The target was an HTH arsR-type domain-containing protein: MAKATVLPERQRGVCCPPRLLLPAAKVDDLAELLKAIADPTRLQMVLALREASEPVCVCDFTAAFELSQPTVSHHMGKLREAGLVEASRRGIWTYYRLRRDLPAPVRRLIASLG

The starting binder was an antibody Fv, numbered sequentially along each chain: VH: QVQLVQSGAEVKKPGASVKVSCKAFGYTFTYFGIHWVRQAPGQGLEWVGWIDPLDGDTNYAQKFQGRVTMTRDTSISTAYMELSRLRSDDTAVYYCARPHLYNYTLAIWGQGTMVTVSS VL: DIQMTQSPSSVSASVGDRVTIACRASESIGGLLNWYQQRPGKAPQLLIYAASKLESGVPSRFSGSGSGTDFTLTINSLQPEDFATYYCQQYVVIRYTFGGGTKLEIK

Structure prediction before any mutation:
């Protein structure tokens, strides 16, 4: 049987901070990515794009989510600015897809959702 | 340390093909895309294309579509760019580059490979 | 493809000067713009990403600004090592495009 570990007594006013893993700028970059996904509407949009075999038109999102076109475009704008989606136009229609050049850790994160 | 090491300079005649290699060190090769960028002497930077080492998916600049092929060998952590039907205006330094983890910026560059096309 | 236009194509300046370089996109790219520095015979090096964020190890005399279609790189108090060529590049889509470059020369 392994011996029980006794925690050392703490001294008042003496802190032993844990090692910080990431540089501040990289933490900010990752946090911005996570904030872009951490909205129920944008999360569902990311999942819909993950499952789609072709780019998805704004009008199909307005129908599926029962949202106005400006509201869909607002959410897609946030995803685009976070580097998660790219837009393309064919005539008057705007289409979205997940970026195919997402780094593998980001793709794994998205794959693990829902 | 993270680095990209490219194959040596090549001299080719018009109509030939060239295949440039880019070997990755110090990171998991399949985690990041490899971009290829070229620069003709005295000119600016021109994006050629991209390959995902995980599954071999590619995207090429329109100007190179049909003449460029990007491949990789994951067992030796090496990406390749092959350019066919070479012309004199393909004379350039060809770079491979890899993005940062979360921000798509080309932070890690190979040393470049000079490809000279002359008769 | 999204066209990136840099101006000027070259600048002559002295050590200690302040220099600005402009970059314009043919359509809105939000803030998804990089700036690179390239010294002769060397690979480009990332300076600024997301229009205004300095890459690790880049001196604070470099700054970037802009959003949408109009972007600026500013170098305050030029140093001898800053004489190089500078490129902007959009990354809003996978088919990256670069500006034509701005060569910064010693006066």
């Amino acid at each position: 049987m392994a011996k029980a570990t006794v925690l050392p007594e703490r001294q008042r006013g003496v802190c032993c901070p844990p090692r910080l893993l990431l540089p501040a700028a990289k933490v900010d970059d990752l946090a911005e990515l996570l904030k872009a996904i951490a909205d129920p509407t944008r999360l569902q949009m990311v999942l819909a794009l993950r499952e789609a075999s072709e780019p998805v038109c704004v009008c199909d999102f307005t129908a599926a989510f029962e949202l106005s076109q400006p509201t869909v475009s607002h959410h897609m704008g946030k995803l685009r600015e976070a580097g998660l989606v790219e837009a393309s136009r064919r005539g008057i229609w705007t289409y979205y897809r997940l970026r195919r050049d997402l780094p593998a850790p980001v793709r794994r994160l998205i794959a693990s959702l829902g | 340390q993270v680095q990209l090491v490219q194959s040596g300079a090549e001299v080719k005649k018009p109509g030939a093909s060239v295949k440039v290699s880019c070997k990755a060190f110090g990171y998991t090769f399949t985690y990041f895309g490899i971009h290829w960028v070229r620069q003709a002497p005295g000119q600016g930077l021109e994006w050629v294309g991209w390959i995902d080492p995980l599954d071999g998916d590619t995207n090429y600049a329109q100007k190179f579509q049909g003449r460029v092929t990007m491949t990789r060998d994951t067992s030796i952590s090496t990406a390749y760019m092959e350019l066919s039907r070479l012309r004199s205006d393909d004379t350039a330094v060809y770079y491979c580059a890899r993005p940062h983890l979360y921000n798509y910026t080309l932070a890690i560059w190979g040393q470049g490979t000079m490809v000279t096309v002359s008769s | 493809d999204i066209q990136m236009t840099q101006s000027p194509s070259s600048v002559s300046a002295s050590v200690g000067d302040r220099v600005t370089i402009a970059c314009r996109a043919s359509e809105s790219i939000g803030g998804l713009l990089n700036w690179y520095q390239q010294r002769p015979g060397k690979a480009p090096q990332l300076l600024i990403y997301a229009a205004s964020k300095l890459e690790s190890g880049v001196p604070s005399r470099f700054s970037g600004s802009g959003s949408g279609t109009d972007f600026t790189l500013t170098i305050n108090s030029l140093q001898p090592e800053d004489f190089a060529t500078y490129y902007c590049q959009q990354y809003v889509v996978i088919r990256y495009t670069f500006g034509g470059g701005t060569k910064l020369e010693i006066k």

The site centred on the target's Arg99–Pro103 loop and the following helix, which carried Arg107 and Arg108. The heavy chain covered most of this stretch, while the light chain met target Arg80, Glu81, Glu86 and an acidic patch at Asp29 and Glu32. All structures and binding outcomes were predictions from a modelled interface, not measurements. Each variant was made from, and compared with, the best design so far, called the reference.

## Heavy-chain L101F

The prediction for L101F was that binding stayed level. Phenylalanine rested against target Pro105 as leucine had, and the larger ring found no new partner. Leucine was retained.

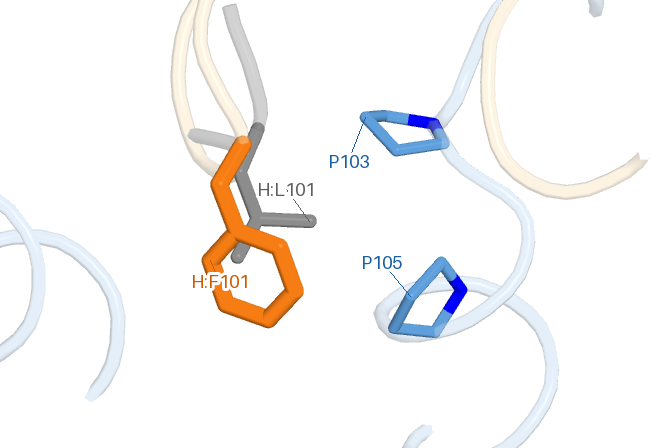
Heavy-chain L101F, with the old side chain gray, the new one orange, and target Pro103 and Pro105 blue. Each close-up shows one of several predicted models, with close polar atoms joined by dashes; the text follows the consensus of the predictions, so the two can differ.

## Heavy-chain Y31F

With Y31F, predicted affinity was maintained, and the reference stood. Tyr31 had lain against target Ala104, Pro105 and Arg108, hydrogen-bonding to the arginine. Phenylalanine kept only the Pro105 contact and a backbone hydrogen bond to Ala104, and light-chain Ile94 lost its bond to target Glu86. The neutral hydroxyl apparently contributed little.

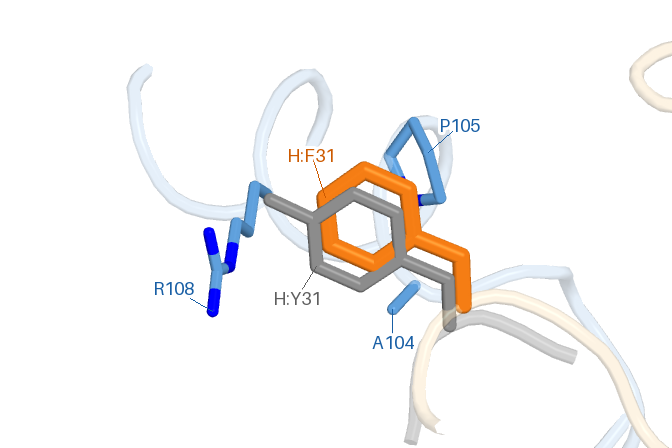
Heavy-chain Y31F beside target Ala104, Pro105 and Arg108.

## Heavy-chain Y31D

The Y31D variant was expected to bind the target better, and became the reference. Aspartate preserved tyrosine's contacts with target Ala104 and Pro105 and formed a salt bridge with Arg108. An opposite charge probably suited that arginine better than a hydroxyl did.

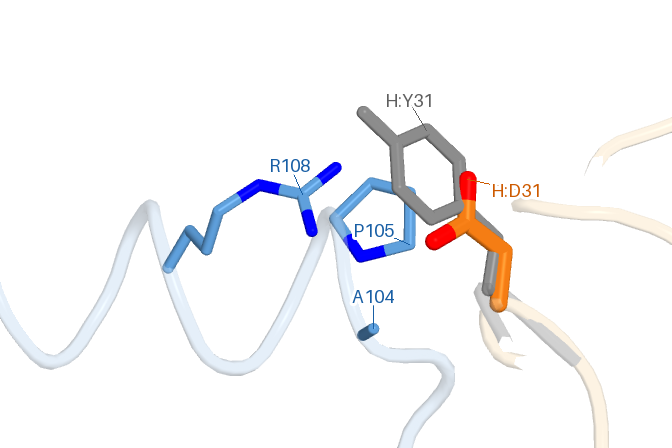
Heavy-chain Y31D beside target Ala104, Pro105 and Arg108.

## Light-chain L32K

For L32K, computed binding went down, so leucine stayed. Either side chain lay against target Glu81, but lysine formed no salt bridge with it. Its charge may have been partly shielded from water without compensation.

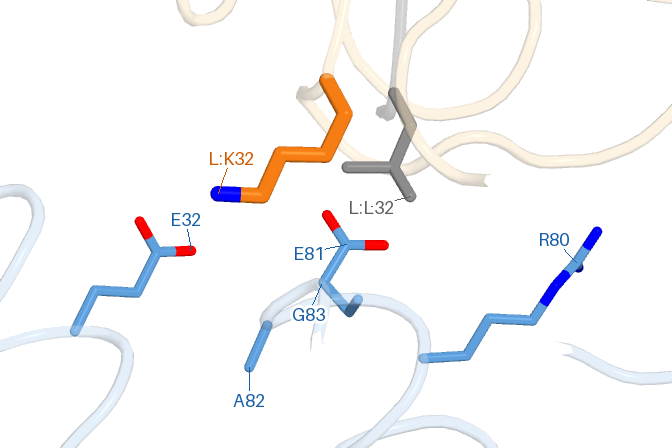
Light-chain L32K among target Glu32, Arg80, Glu81 and neighbouring residues.

## Light-chain Y91E

With Y91E, predicted affinity worsened greatly, and tyrosine was kept. Tyr91 had hydrogen-bonded through its backbone to target Arg99, whereas the variant could not be placed reliably on the target. The ring may have supported the surrounding binder loops, although no dependable structure showed this.

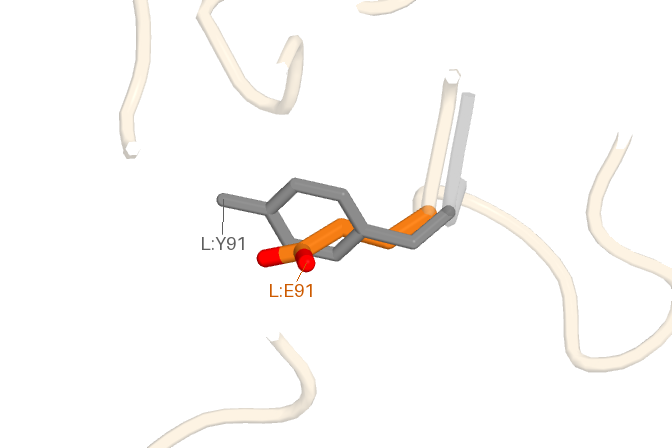
Light-chain Y91E, with no target residue near enough to be drawn.

## Heavy-chain D31M

The D31M variant was modelled as less able to bind, and was set aside. Methionine kept the backbone bond to target Ala104 but gave up the Arg108 salt bridge, and heavy-chain Phe32 lost contact with target Pro103. This again suggested that the negative charge mattered.

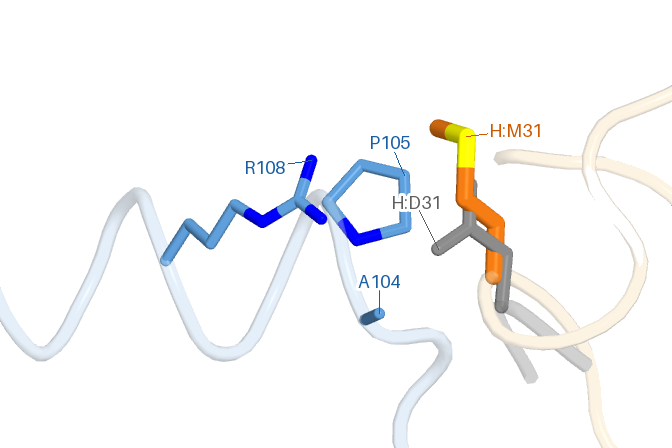
Heavy-chain D31M beside target Ala104, Pro105 and Arg108.

## Heavy-chain Y102A

The prediction for Y102A was essentially unchanged binding. Tyrosine had touched target Asp29, Leu30 and Val106, and alanine still reached Asp29 and Leu30. The ring therefore seemed dispensable, though it remained in the reference.

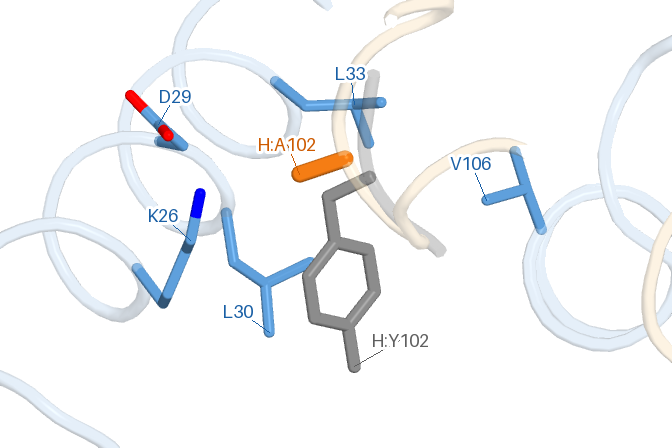
Heavy-chain Y102A with target residues including Asp29, Leu30 and Val106.

## Heavy-chain Y104L

With Y104L, computed affinity improved, and the substitution was carried forward. Tyrosine had hydrogen-bonded to the backbone of target Gly83 and contacted Gly83, Asp101, Leu102 and Pro103. Leucine relinquished the bond and Pro103 but met Arg99. A smaller aliphatic group may have fitted more comfortably, though the contacts alone did not explain the gain.

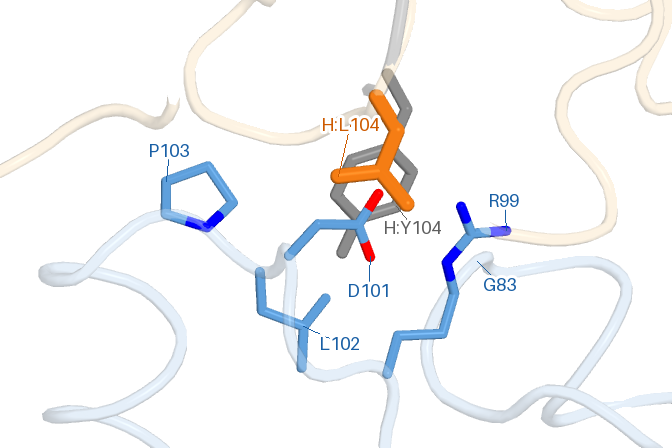
Heavy-chain Y104L among target Gly83, Arg99, Asp101, Leu102 and Pro103.

## Light-chain I29K

For I29K, predicted binding fell sharply, and isoleucine stayed. Ile29 had only grazed target Glu81. Lysine made a backbone hydrogen bond to target Arg80 as light-chain Ser28 lost its own, and light-chain Val93 reached target Glu86. Farther away, heavy-chain Trp50 and Leu104 lost contact with target Arg100 and Asp101, respectively. Such scattered changes suggested that isoleucine had anchored its loop and that lysine disturbed the overall fit.

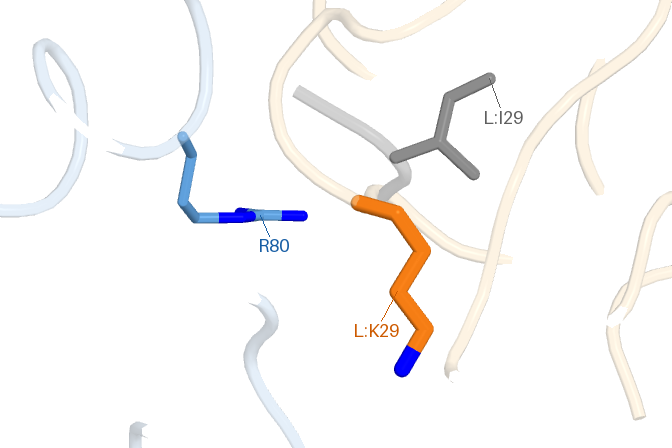
Light-chain I29K near target Arg80, with the old binder superimposed on the new pose.

## Heavy-chain D57E

With D57E, modelled affinity held steady, leaving aspartate in place. Glutamate preserved the salt bridge to target Arg100 and also lay against it, while heavy-chain Asp52 and Asp55 gained bridges to the same arginine. Further acidic partners apparently added little to a charge already paired.

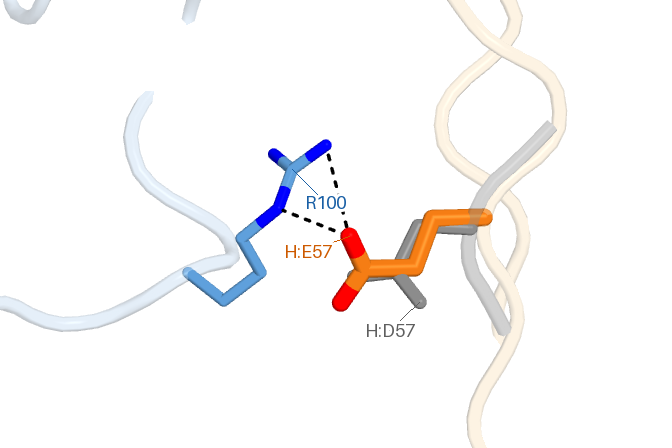
Heavy-chain D57E beside target Arg100.

## Light-chain I94S

The I94S variant was expected to bind about as well as the reference, which stood. Serine lost isoleucine's contact with target Asp101 but kept the backbone hydrogen bond to Glu86, suggesting that side-chain bulk mattered little here.

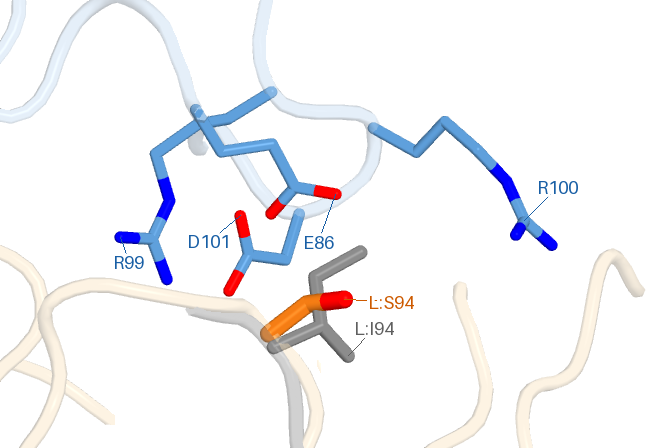
Light-chain I94S near target Glu86, Arg99, Arg100 and Asp101.

## Light-chain K53H

The prediction for K53H was weaker binding, so lysine was retained. Lys53 had formed salt bridges with target Asp29 and Glu32, whereas histidine made no persistent contact. Being shorter and mostly uncharged at neutral pH, it was probably a poor match for the acidic patch.

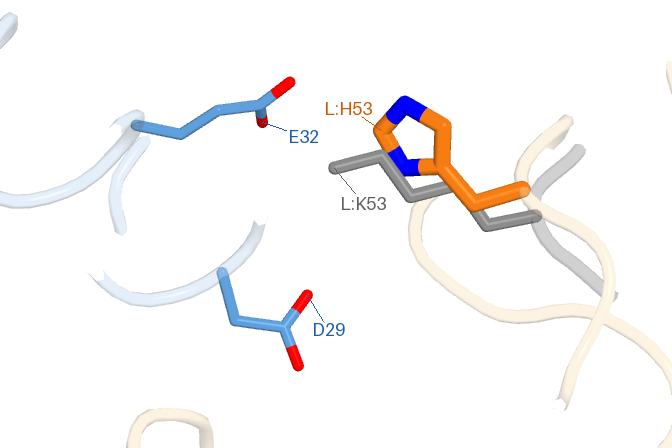
Light-chain K53H near target Asp29 and Glu32.

## Light-chain G31A

With G31A, computed affinity worsened, and glycine stayed. The backbone hydrogen bond to target Glu81 survived, so the contacts offered no explanation. The loop may have needed glycine's small size or conformational freedom.

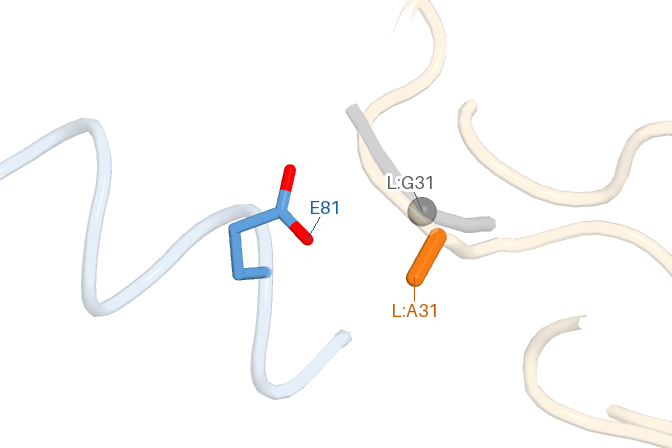
Light-chain G31A beside target Glu81.

## Heavy-chain Y102R

The Y102R variant was predicted to be far less able to bind, and was dropped. Arginine gained a salt bridge to target Asp29 but left Leu30 and Val106. Heavy-chain Asn103 and light-chain Ser28 lost hydrogen bonds to target Asp29 and Arg80, respectively, and heavy-chain Leu104 parted from target Leu102. Since alanine had been tolerated, the likely cause was the intrusion of a long, charged group beside a hydrophobic surface, rather than loss of the ring.

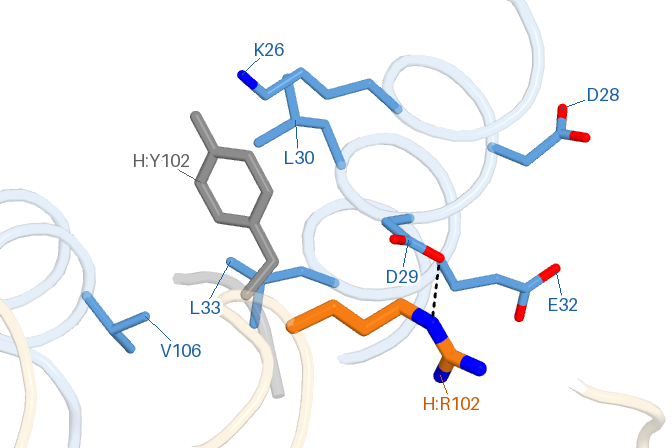
Heavy-chain Y102R with target residues including Lys26, Asp29, Leu30 and Val106.

## Light-chain Y96R

For Y96R, predicted binding rose, and the variant became the reference. Tyrosine had scarcely reached target Arg99 and Asp101. Arginine formed a salt bridge with Asp101, and light-chain Val93 gained contact with target Glu86. These gains evidently outweighed any repulsion from nearby target Arg99.

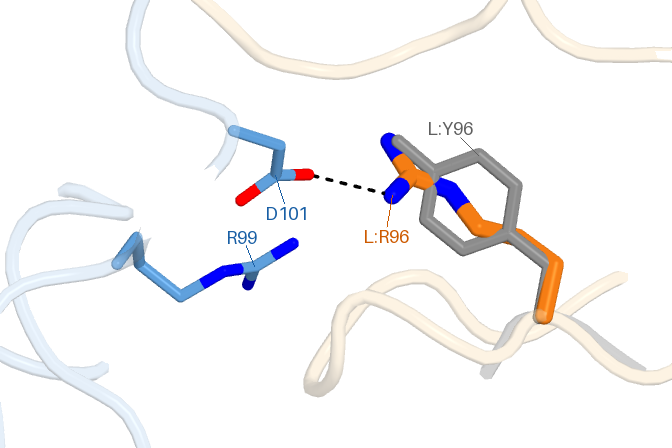
Light-chain Y96R beside target Arg99 and Asp101.

## What the target favoured

The best design combined heavy-chain Y31D and Y104L with light-chain Y96R. Its interface was modelled with confidence, and it was predicted to bind far better than the start: VH: QVQLVQSGAEVKKPGASVKVSCKAFGYTFTDFGIHWVRQAPGQGLEWVGWIDPLDGDTNYAQKFQGRVTMTRDTSISTAYMELSRLRSDDTAVYYCARPHLYNLTLAIWGQGTMVTVSS VL: DIQMTQSPSSVSASVGDRVTIACRASESIGGLLNWYQQRPGKAPQLLIYAASKLESGVPSRFSGSGSGTDFTLTINSLQPEDFATYYCQQYVVIRRTFGGGTKLEIK

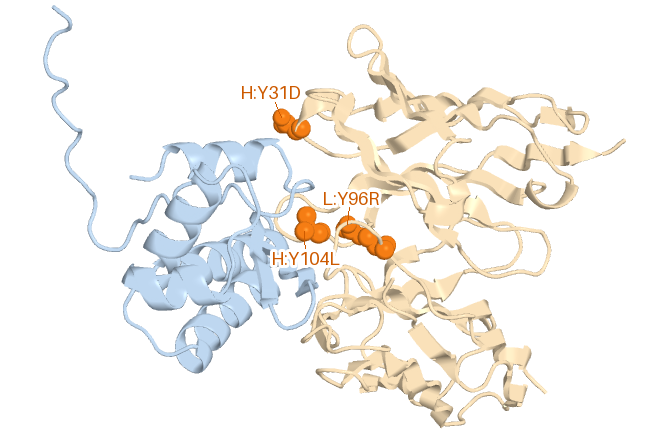
The final complex, with the target pale blue, the binder pale orange and the substituted side chains as orange spheres.

The predictions favoured well-placed complementary charges: an acid at heavy-chain 31 for target Arg108, either acid at heavy-chain 57 for target Arg100, and arginine at light-chain 96 for target Asp101. Lysine was preferred to histidine at light-chain 53, although its salt bridges were absent from the final model.

Around these pairs, they favoured leucine at heavy-chain 104 and retention of light-chain Ile29, Gly31, Leu32 and Tyr91. Side-chain size appeared less critical at heavy-chain 101 and 102 and light-chain 94. The changes most clearly to avoid were the charges introduced at light-chain 29 and 91 and heavy-chain 102, where even a new salt bridge did not rescue predicted binding.